Q: The target is an HNH endonuclease from Bacteroidota, possibly just one domain of it: MADYLKQKELYIKQYPQAKNWLNQCVICQEIGYKPEMPENIYPGVLAQNIRKLFKPLPVNEHGICAQCAAYIHNI

The starting binder is a nanobody, numbered sequentially along its chain: EVQLVESGGGLVQAGESLRLSCAASGSLSRIYMGGWYRQPPGKQREGVAAIFRSGFIVYAESVKGRFAISKANAKNTVYLQMNSLRPEDTAVYYCKVRVSGEDYWGQGTQVTVSS

A model of the two together, with the target as the first chain:
């Protein structure tokens, strides 16, 4: 069974234009798509494929996802 | 879907050490965050320490210098080394892990520190 991060990394390697629509948390290293990604992006099915493989992952101005910011605050 | 197996709790005297372990089973997913929380008798659950996949670590002020969190990625396991234990460290200790965007909690393990 393949590692989910390895599957995501292989997808990004195969379709490098996907990087423009992805965030990676600097603390936990989770990868997700930018919430502001349009419904459609070039090439034609890229946004649909990104939504199938990734969940939305908002990050703050420091690149930290909301879950990590909350964990750090509450320790 | 992910099960956590906690171990290492018990009864010790003040000044002694314990090591807690939390193993995630039934998954090939990697741990994005591993943390330890504790609930002292009659009090609210509080955070103790967390380690993140990047290696970033945070500790509660009350345990800094005495406790050390670590992980073994190949085993999906998070550890808490507790040194110089005090009676106020007495609590049920719970591990929490984040795997693929989901949080999972262990059932808790009792740590009792007598004076």
């Amino acid at each position: 069974m393949a590692d989910y991060l390895k599957q995501k990394e292989l997808y990004i390697k195969q379709y490098p234009q996907a990087k423009n629509w992805l965030n990676q948390c600097v603390i936990c290293q989770e990868i997700g798509y930018k919430p502001e990604m349009p419904e459609n992006i070039y090439p034609g099915v890229l946004a649909q494929n990104i939504r199938k493989l990734f969940k939305p992952l908002p990050v703050n101005e420091h690149g930290i996802c909301a879950q990590c910011a909350a964990y750090i605050h509450n320790i | 879907e992910v099960q956590l197996v906690e171990s290492g709790g018990g009864l010790v005297q003040a000044g002694e050490s314990l090591r807690l372990s939390c193993a995630a089973s039934g998954s090939l997913s990697r741990i994005y965050m591993g943390g330890w929380y504790r609930q002292p008798p009659g009090k609210q659950r509080e955070g103790v320490a967390a380690i993140f996949r990047s290696g970033f670590i945070v500790y509660a002020e009350s345990v800094k210098g005495r406790f050390a969190i670590s992980k073994a990625n190949a085993k999906n396991t998070v550890y808490l080394q507790m040194n110089s234990l005090r009676p106020e460290d007495t609590a049920v200790y719970y591990c929490k892990v984040r795997v693929s965007g989901e949080d999972y909690w262990g059932q808790g393990t009792q740590v009792t520190v007598s004076s």

Where do they meet?

A: The binder's CDR loops cover the target's Ile27 to Glu30, a helical face bearing Gln67, Cys68, Tyr71 and Ile72, and nearby Tyr4, Leu5, Lys55 and Ile75. All structures and binding effects here are computed, not measured. Each mutant is built on and compared with the incumbent, the best binder so far.

Q: Should I worry that Tyr32Ile/Asp103Phe might wreck binding?

A: Yes, binding is predicted to worsen greatly. In the incumbent, CDR1's Tyr32 rests on target Leu5, Cys28 and Glu30, and CDR3's Asp103 hydrogen-bonds to target Tyr71. The mutant has no reliable docking, perhaps because Ile has less reach and Phe cannot make that bond.

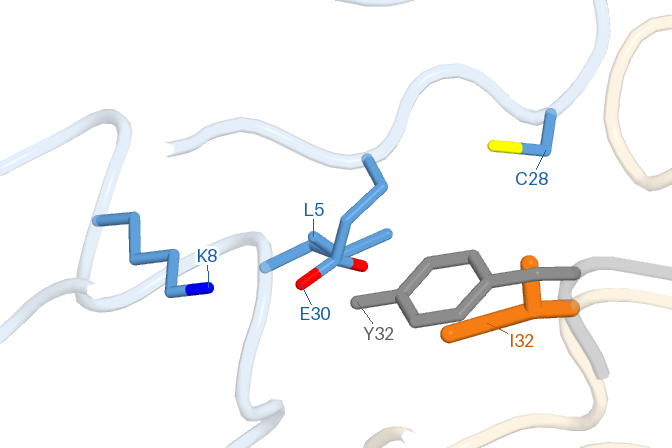
Tyr32Ile near target Leu5, Cys28 and Glu30, with the old side chain gray, the new one orange and the target's residues blue. Here and below, any dashes link polar atoms that lie close in one sampled model; the discussion ignores those that don't recur across predictions.

Q: Say we engineer in Ser29Ala/Phe52Met. Gain, loss or no real change?

A: A large predicted loss. Binder Ser29 only grazes target Tyr4, but CDR2's Phe52 nestles among target Ile27, Cys28, Cys68, Tyr71 and Ile72. Flexible Met may fill that hydrophobic patch poorly, though the mutant's placement is too uncertain to tell.

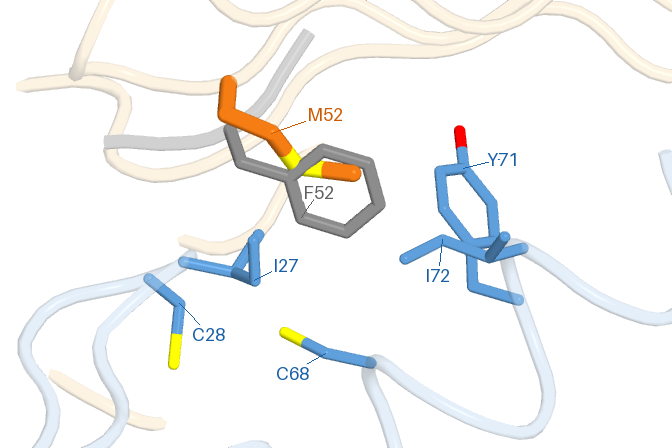
Phe52Met among target Ile27, Cys28, Cys68, Tyr71 and Ile72.

Q: Up, down or flat: binding after Ala50Glu/Phe52Leu?

A: Down, in the prediction. The binder docks differently: Leu52 meets target Tyr42 and Pro43, while Glu50, replacing an Ala that skims target Ile75, hydrogen-bonds to the backbone of target Gly44 and Val45. A smaller side chain and a new charge may suit the original patch poorly.

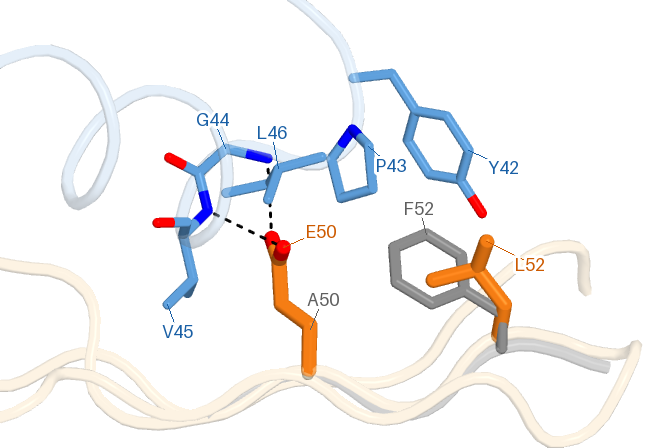
Phe52Leu and Ala50Glu near target Tyr42 to Leu46, with the old binder laid onto the new pose.

Q: Suppose Met33Ile/Arg53Met is present. Is this a poorer binder?

A: Yes, it is predicted to be poorer. Ile33 keeps Met's contact with target Tyr71. In CDR2, Met53 still lies against target Cys28 and Gln29 but loses Arg's hydrogen bond to Gln29. Either that or Ile's branched shape could be responsible.

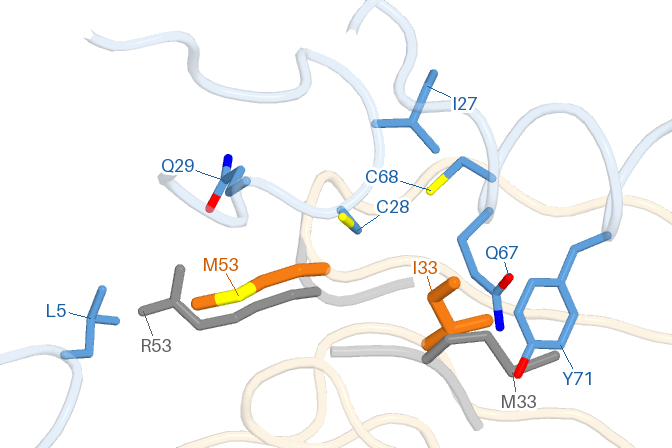
Arg53Met and Met33Ile with target Cys28, Gln29 and Tyr71.

Q: Is Val58Phe/Arg98Asn cause for concern?

A: Yes, predicted binding falls sharply, leaving no dependable pose. Binder Val58 sits against target Ile75, where Phe may be too bulky. CDR3's Arg98 spans target Cys28, Gln67 and Tyr71 and hydrogen-bonds to Gln67, a reach Asn probably lacks.

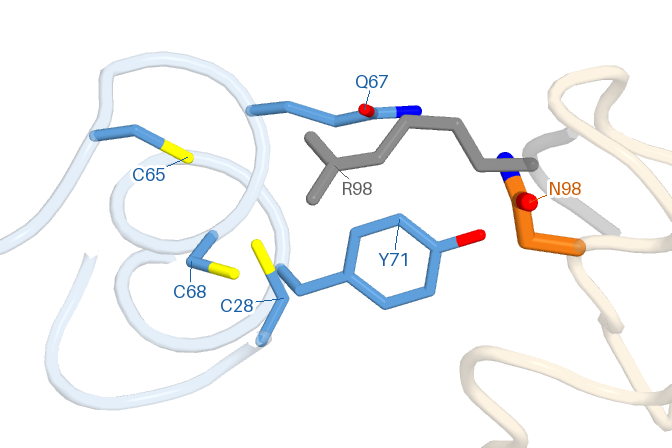
Arg98Asn beside target Cys28, Gln67 and Tyr71.

Q: Gain, loss or no real change with Met33Leu/Asp103Phe?

A: Loss, and a large one, by prediction. Both original residues engage target Tyr71, Met by packing and Asp by a hydrogen bond. The mutant cannot be placed reliably. Leu is a conservative swap, so suspicion leans toward Phe103.

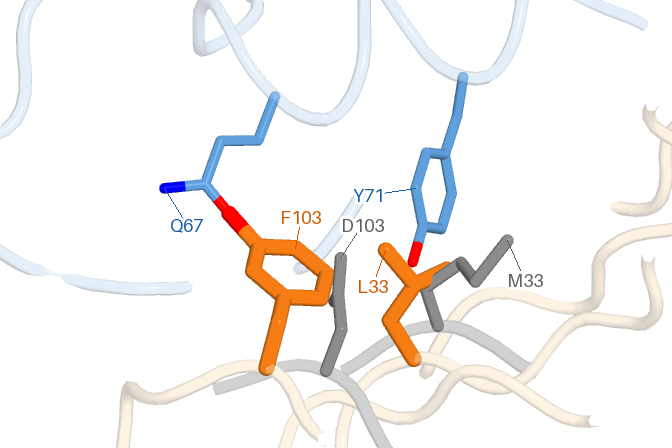
Asp103Phe and Met33Leu near target Gln67 and Tyr71.

Q: Which way does binding go after Arg53Trp/Val58Met?

A: Far down, computationally, with the docking unresolved. Both edits add bulk to CDR2, which might crowd target Cys28 and Gln29 at one end and Ile75 at the other.

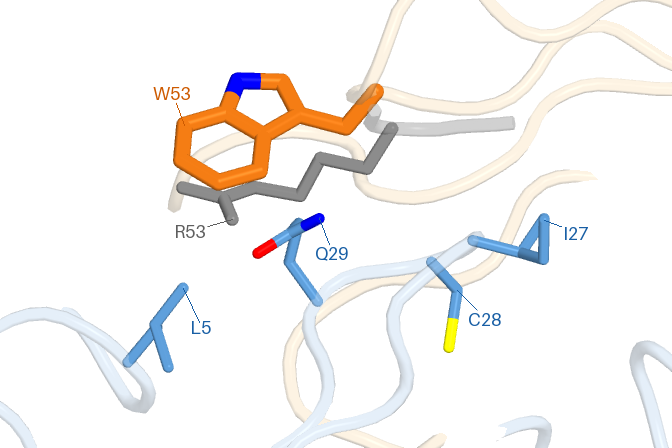
Arg53Trp beside target Cys28 and Gln29.

Q: Would Tyr59Asp/Ser100Met make a poorer binder?

A: No, it is predicted to be about as good as before. Asp59, like Tyr, only brushes target Ile75, and Met100, like Ser, rests on target Tyr4. Binder Val58 also picks up target Ile72. Both edited positions seem peripheral, and the incumbent stays.

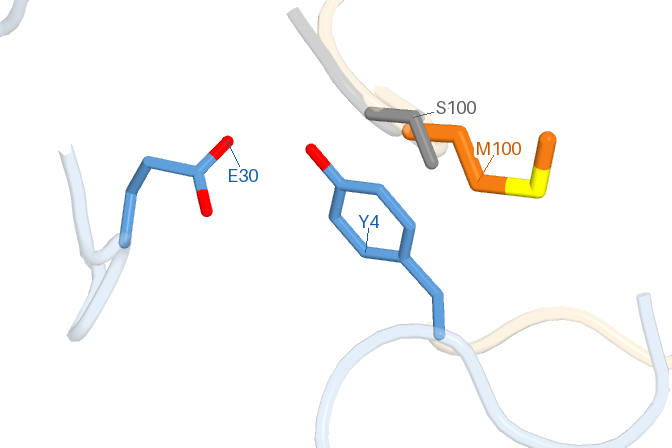
Ser100Met near target Tyr4 and Glu30.

Q: I'm worried about Val58Trp/Asp103Phe. Should I be?

A: Yes, binding is expected to be much weaker, and no convincing pose emerges. Trp puts a double ring beside target Ile75, and Phe again removes Asp's bond to target Tyr71. Both resemble earlier losses, so neither can be singled out.

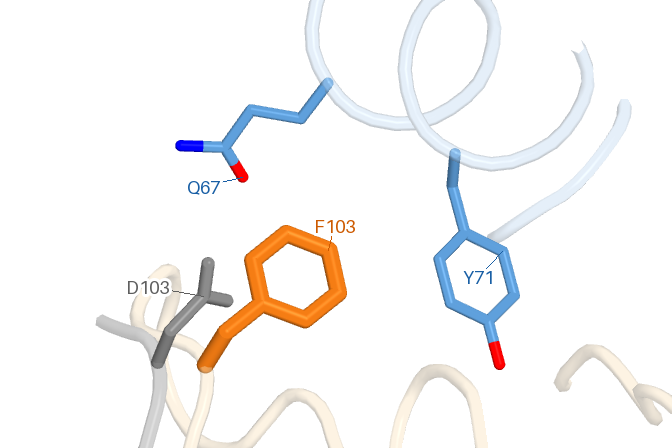
Asp103Phe near target Gln67 and Tyr71.

Q: Say we introduce Val58Ala/Gly101Asp. Gain, loss or neither?

A: A predicted gain, and this becomes the incumbent. Ala58 still reaches target Ile75, perhaps letting the binder sit closer. In CDR3, Gly101 grazes target Glu30 and Gln67, whereas Asp101 lies near target Lys55, a complementary charge. That contact is faint, however, and the binder loses Glu102's salt bridge to Lys55 and Ser100's packing on target Tyr4, so contacts don't fully explain the gain.

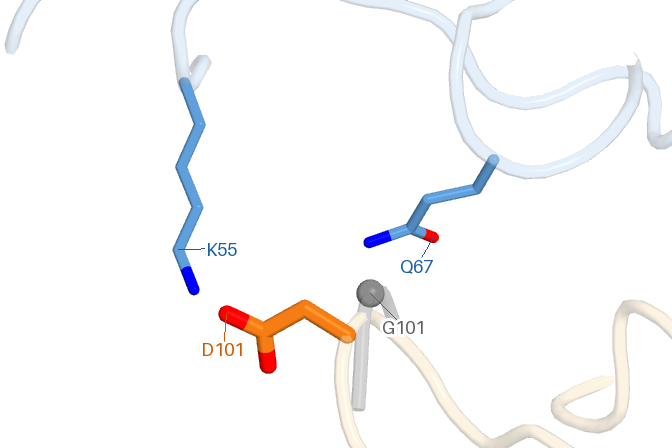
Gly101Asp near target Lys55 and Gln67.

Q: Up, down or flat after Phe56Trp/Asp103Leu?

A: Steeply down, as modelled. CDR2's Trp56 keeps Phe's contacts with target Ile27 and Ile72, but Leu103 loses the bond to target Tyr71 and finds no steady partner. Although binder Tyr32 picks up target Leu5, binder Tyr37 and Ala50 leave Ile75, and Phe52 leaves Ile72. The larger ring may prop that side open.

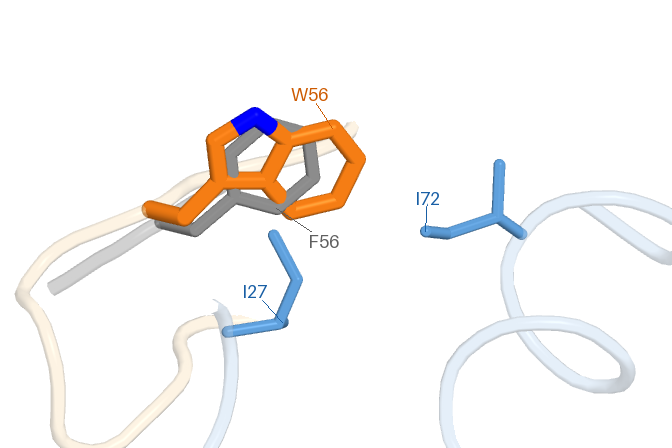
Phe56Trp against target Ile27 and Ile72.

Q: Suppose we add Arg53Asp/Tyr59His. A poorer binder?

A: Yes, far poorer in the prediction, with no trustworthy pose. Arg53 now lies along target Leu5, Cys28 and Gln29, where short, charged Asp may pack badly. Position 59 hardly meets target Ile75 and has tolerated Asp, making His the less likely cause.

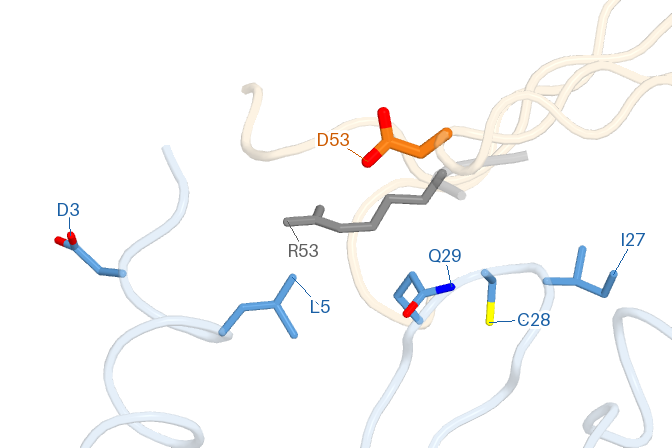
Arg53Asp near target Asp3, Leu5, Cys28 and Gln29.

Q: Might Ser54His/Asp101Gln wreck binding?

A: Yes, a severe drop is predicted, and the docking becomes uncertain. CDR2's Ser54 hydrogen-bonds to the backbone of target Ile27 through both side chain and backbone, a close fit that His probably cannot share. Gln101 also removes the charge near target Lys55.

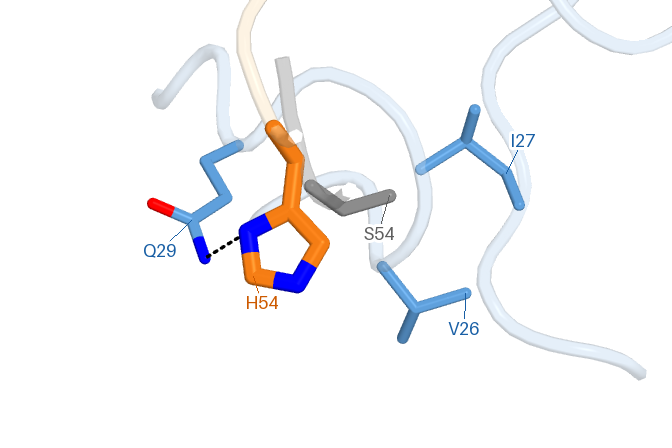
Ser54His beside target Val26, Ile27 and Gln29.

Q: Tyr32Glu/Arg98Thr: gain, loss or no real change?

A: A heavy predicted loss, without a settled pose. In the incumbent, Tyr32 hydrogen-bonds to target Glu30, which a Glu could repel. Arg98 now bonds to target Tyr71 and packs along Gln67, and Thr is probably too short for either job.

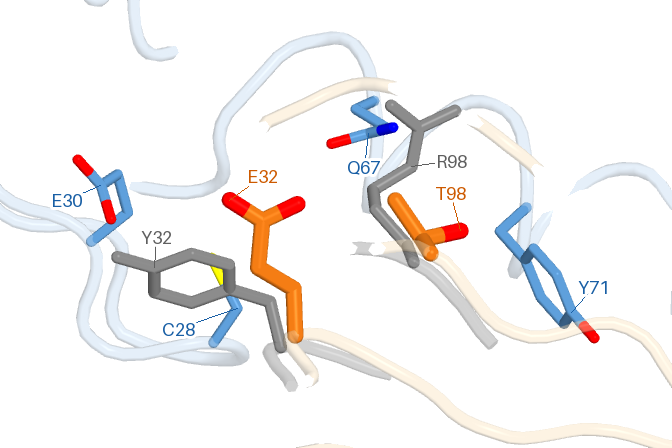
Tyr32Glu and Arg98Thr with target Cys28, Glu30, Gln67 and Tyr71.

Q: Up, down or flat with Ala50Glu/Arg53Ser?

A: Far down, by prediction, and the binder's placement is unclear. Ala50 now packs against target Ile75, so Glu would likely bury a charge in hydrophobic surroundings. Ser53 may also give up Arg's packing on target Leu5, Cys28 and Gln29.

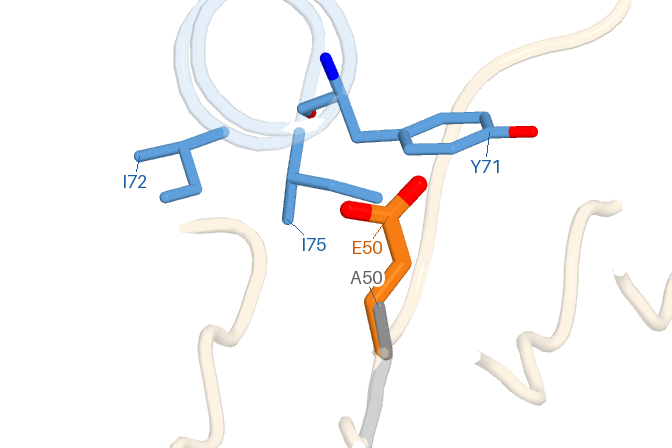
Ala50Glu near target Tyr71, Ile72 and Ile75, with the mutant laid onto the earlier design's pose.

Q: Would the binder be poorer with Arg53Trp/Asp101Gln?

A: Yes, predicted binding is much poorer, again without a credible pose. Trp may crowd target Cys28 and Gln29, and Gln has no charge to offer target Lys55. Each has appeared in another losing pair, but never alone.

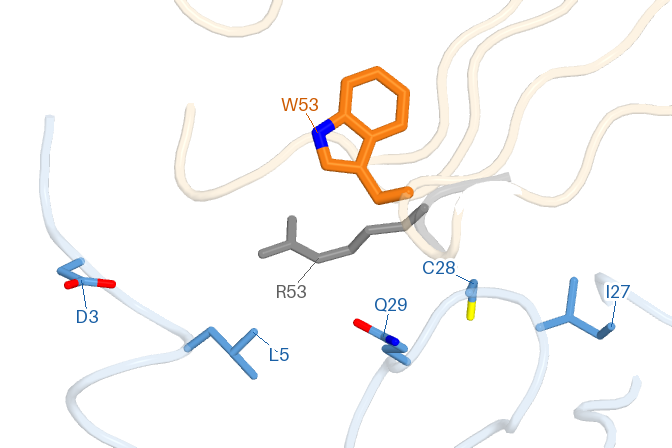
Arg53Trp near target Leu5, Cys28 and Gln29.

Q: Should Phe52Ile/Asp101Tyr worry me?

A: Yes, the predicted decline is large, and no pose is reliable. Branched Ile probably cannot copy Phe's flat fit among target Ile27, Cys68, Tyr71 and Ile72, echoing Met and Leu. Tyr101 meanwhile puts a neutral ring near target Lys55.

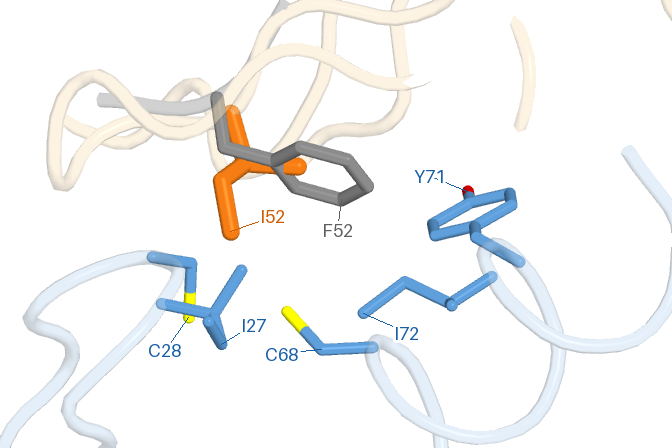
Phe52Ile among target Ile27, Cys68, Tyr71 and Ile72, with the mutant laid onto the earlier design's pose.

Q: Say we make Arg98Leu/Asp101Asn. Gain, loss or neither?

A: Loss, predicted to be large. Leu98 still packs against target Gln67 and Tyr71 but cannot hydrogen-bond. Neutral Asn101 only skims target Lys55 and Gln67, and binder Arg30 gains target Leu5. With the packing preserved, the missing bond and charges look important.

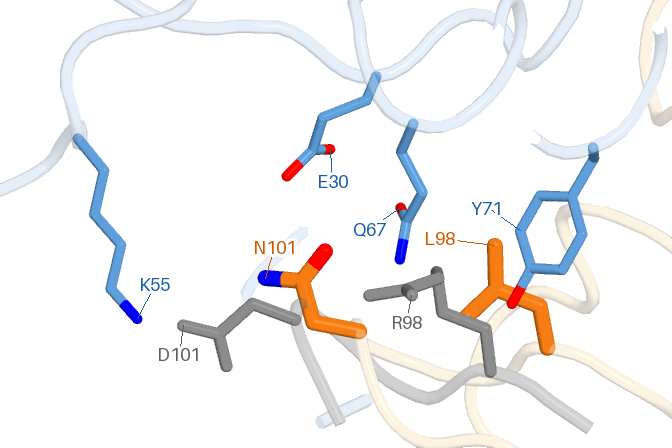
Arg98Leu and Asp101Asn with target Lys55, Gln67 and Tyr71.

Q: Up, down or flat: binding after Arg30Tyr/Arg53Pro?

A: Up, in the prediction, making this the incumbent. CDR1's Arg30 only grazes target Tyr4, whereas Tyr30 packs on Tyr4 and Leu5 and hydrogen-bonds to the backbone of target Cys28. Pro53 keeps only Cys28 of Arg's partners. Tyr may take over Leu5 while Pro stiffens CDR2, but their contributions cannot be separated.

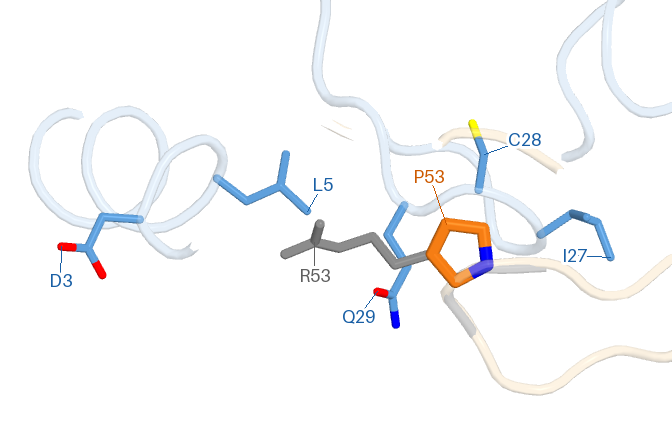
Arg53Pro near target Leu5, Cys28 and Gln29.

Q: Which design is best overall?

A: The one carrying Arg30Tyr/Arg53Pro/Val58Ala/Gly101Asp: EVQLVESGGGLVQAGESLRLSCAASGSLSYIYMGGWYRQPPGKQREGVAAIFPSGFIAYAESVKGRFAISKANAKNTVYLQMNSLRPEDTAVYYCKVRVSDEDYWGQGTQVTVSS

It is predicted to bind far better than the start, with a confidently modelled interface in which binder Asp101 now forms a salt bridge with target Lys55.

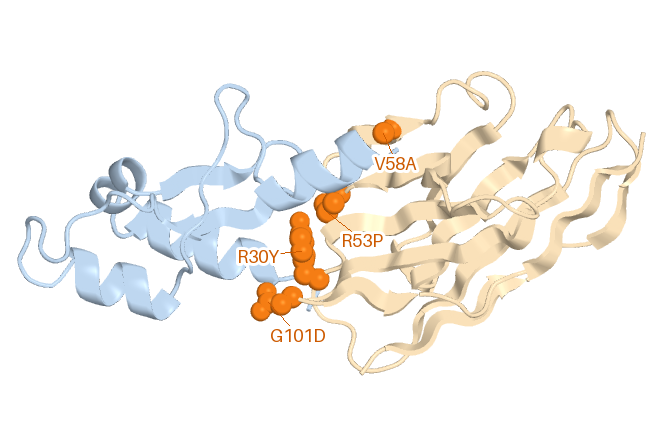
The final complex, with the target pale blue, the binder pale orange and side chains that differ from the start as orange spheres.

Q: So what does this target want from a binder?

A: The predictions favor aromatic Phe52 and Phe56 against target Ile27 and Ile72, small Ser54 bonding to the backbone of target Val26 and Ile27, and small Ala50 and Ala58 beside target Ile75. Around target Tyr71, they favor Met33 and Lys96 for packing and Arg98 and Asp103 for hydrogen bonds. They also favor Tyr30 and Tyr32 across target Tyr4, Leu5, Cys28 and Glu30, compact Pro53 alongside Tyr30, and an acid facing target Lys55.

They disfavor replacing the ring at binder position 52, adding bulk at 54 or 58, putting an acid at 32 or 50, shortening 98 and making 103 hydrophobic. Every mutant pairs two edits, so each single-position preference remains an inference.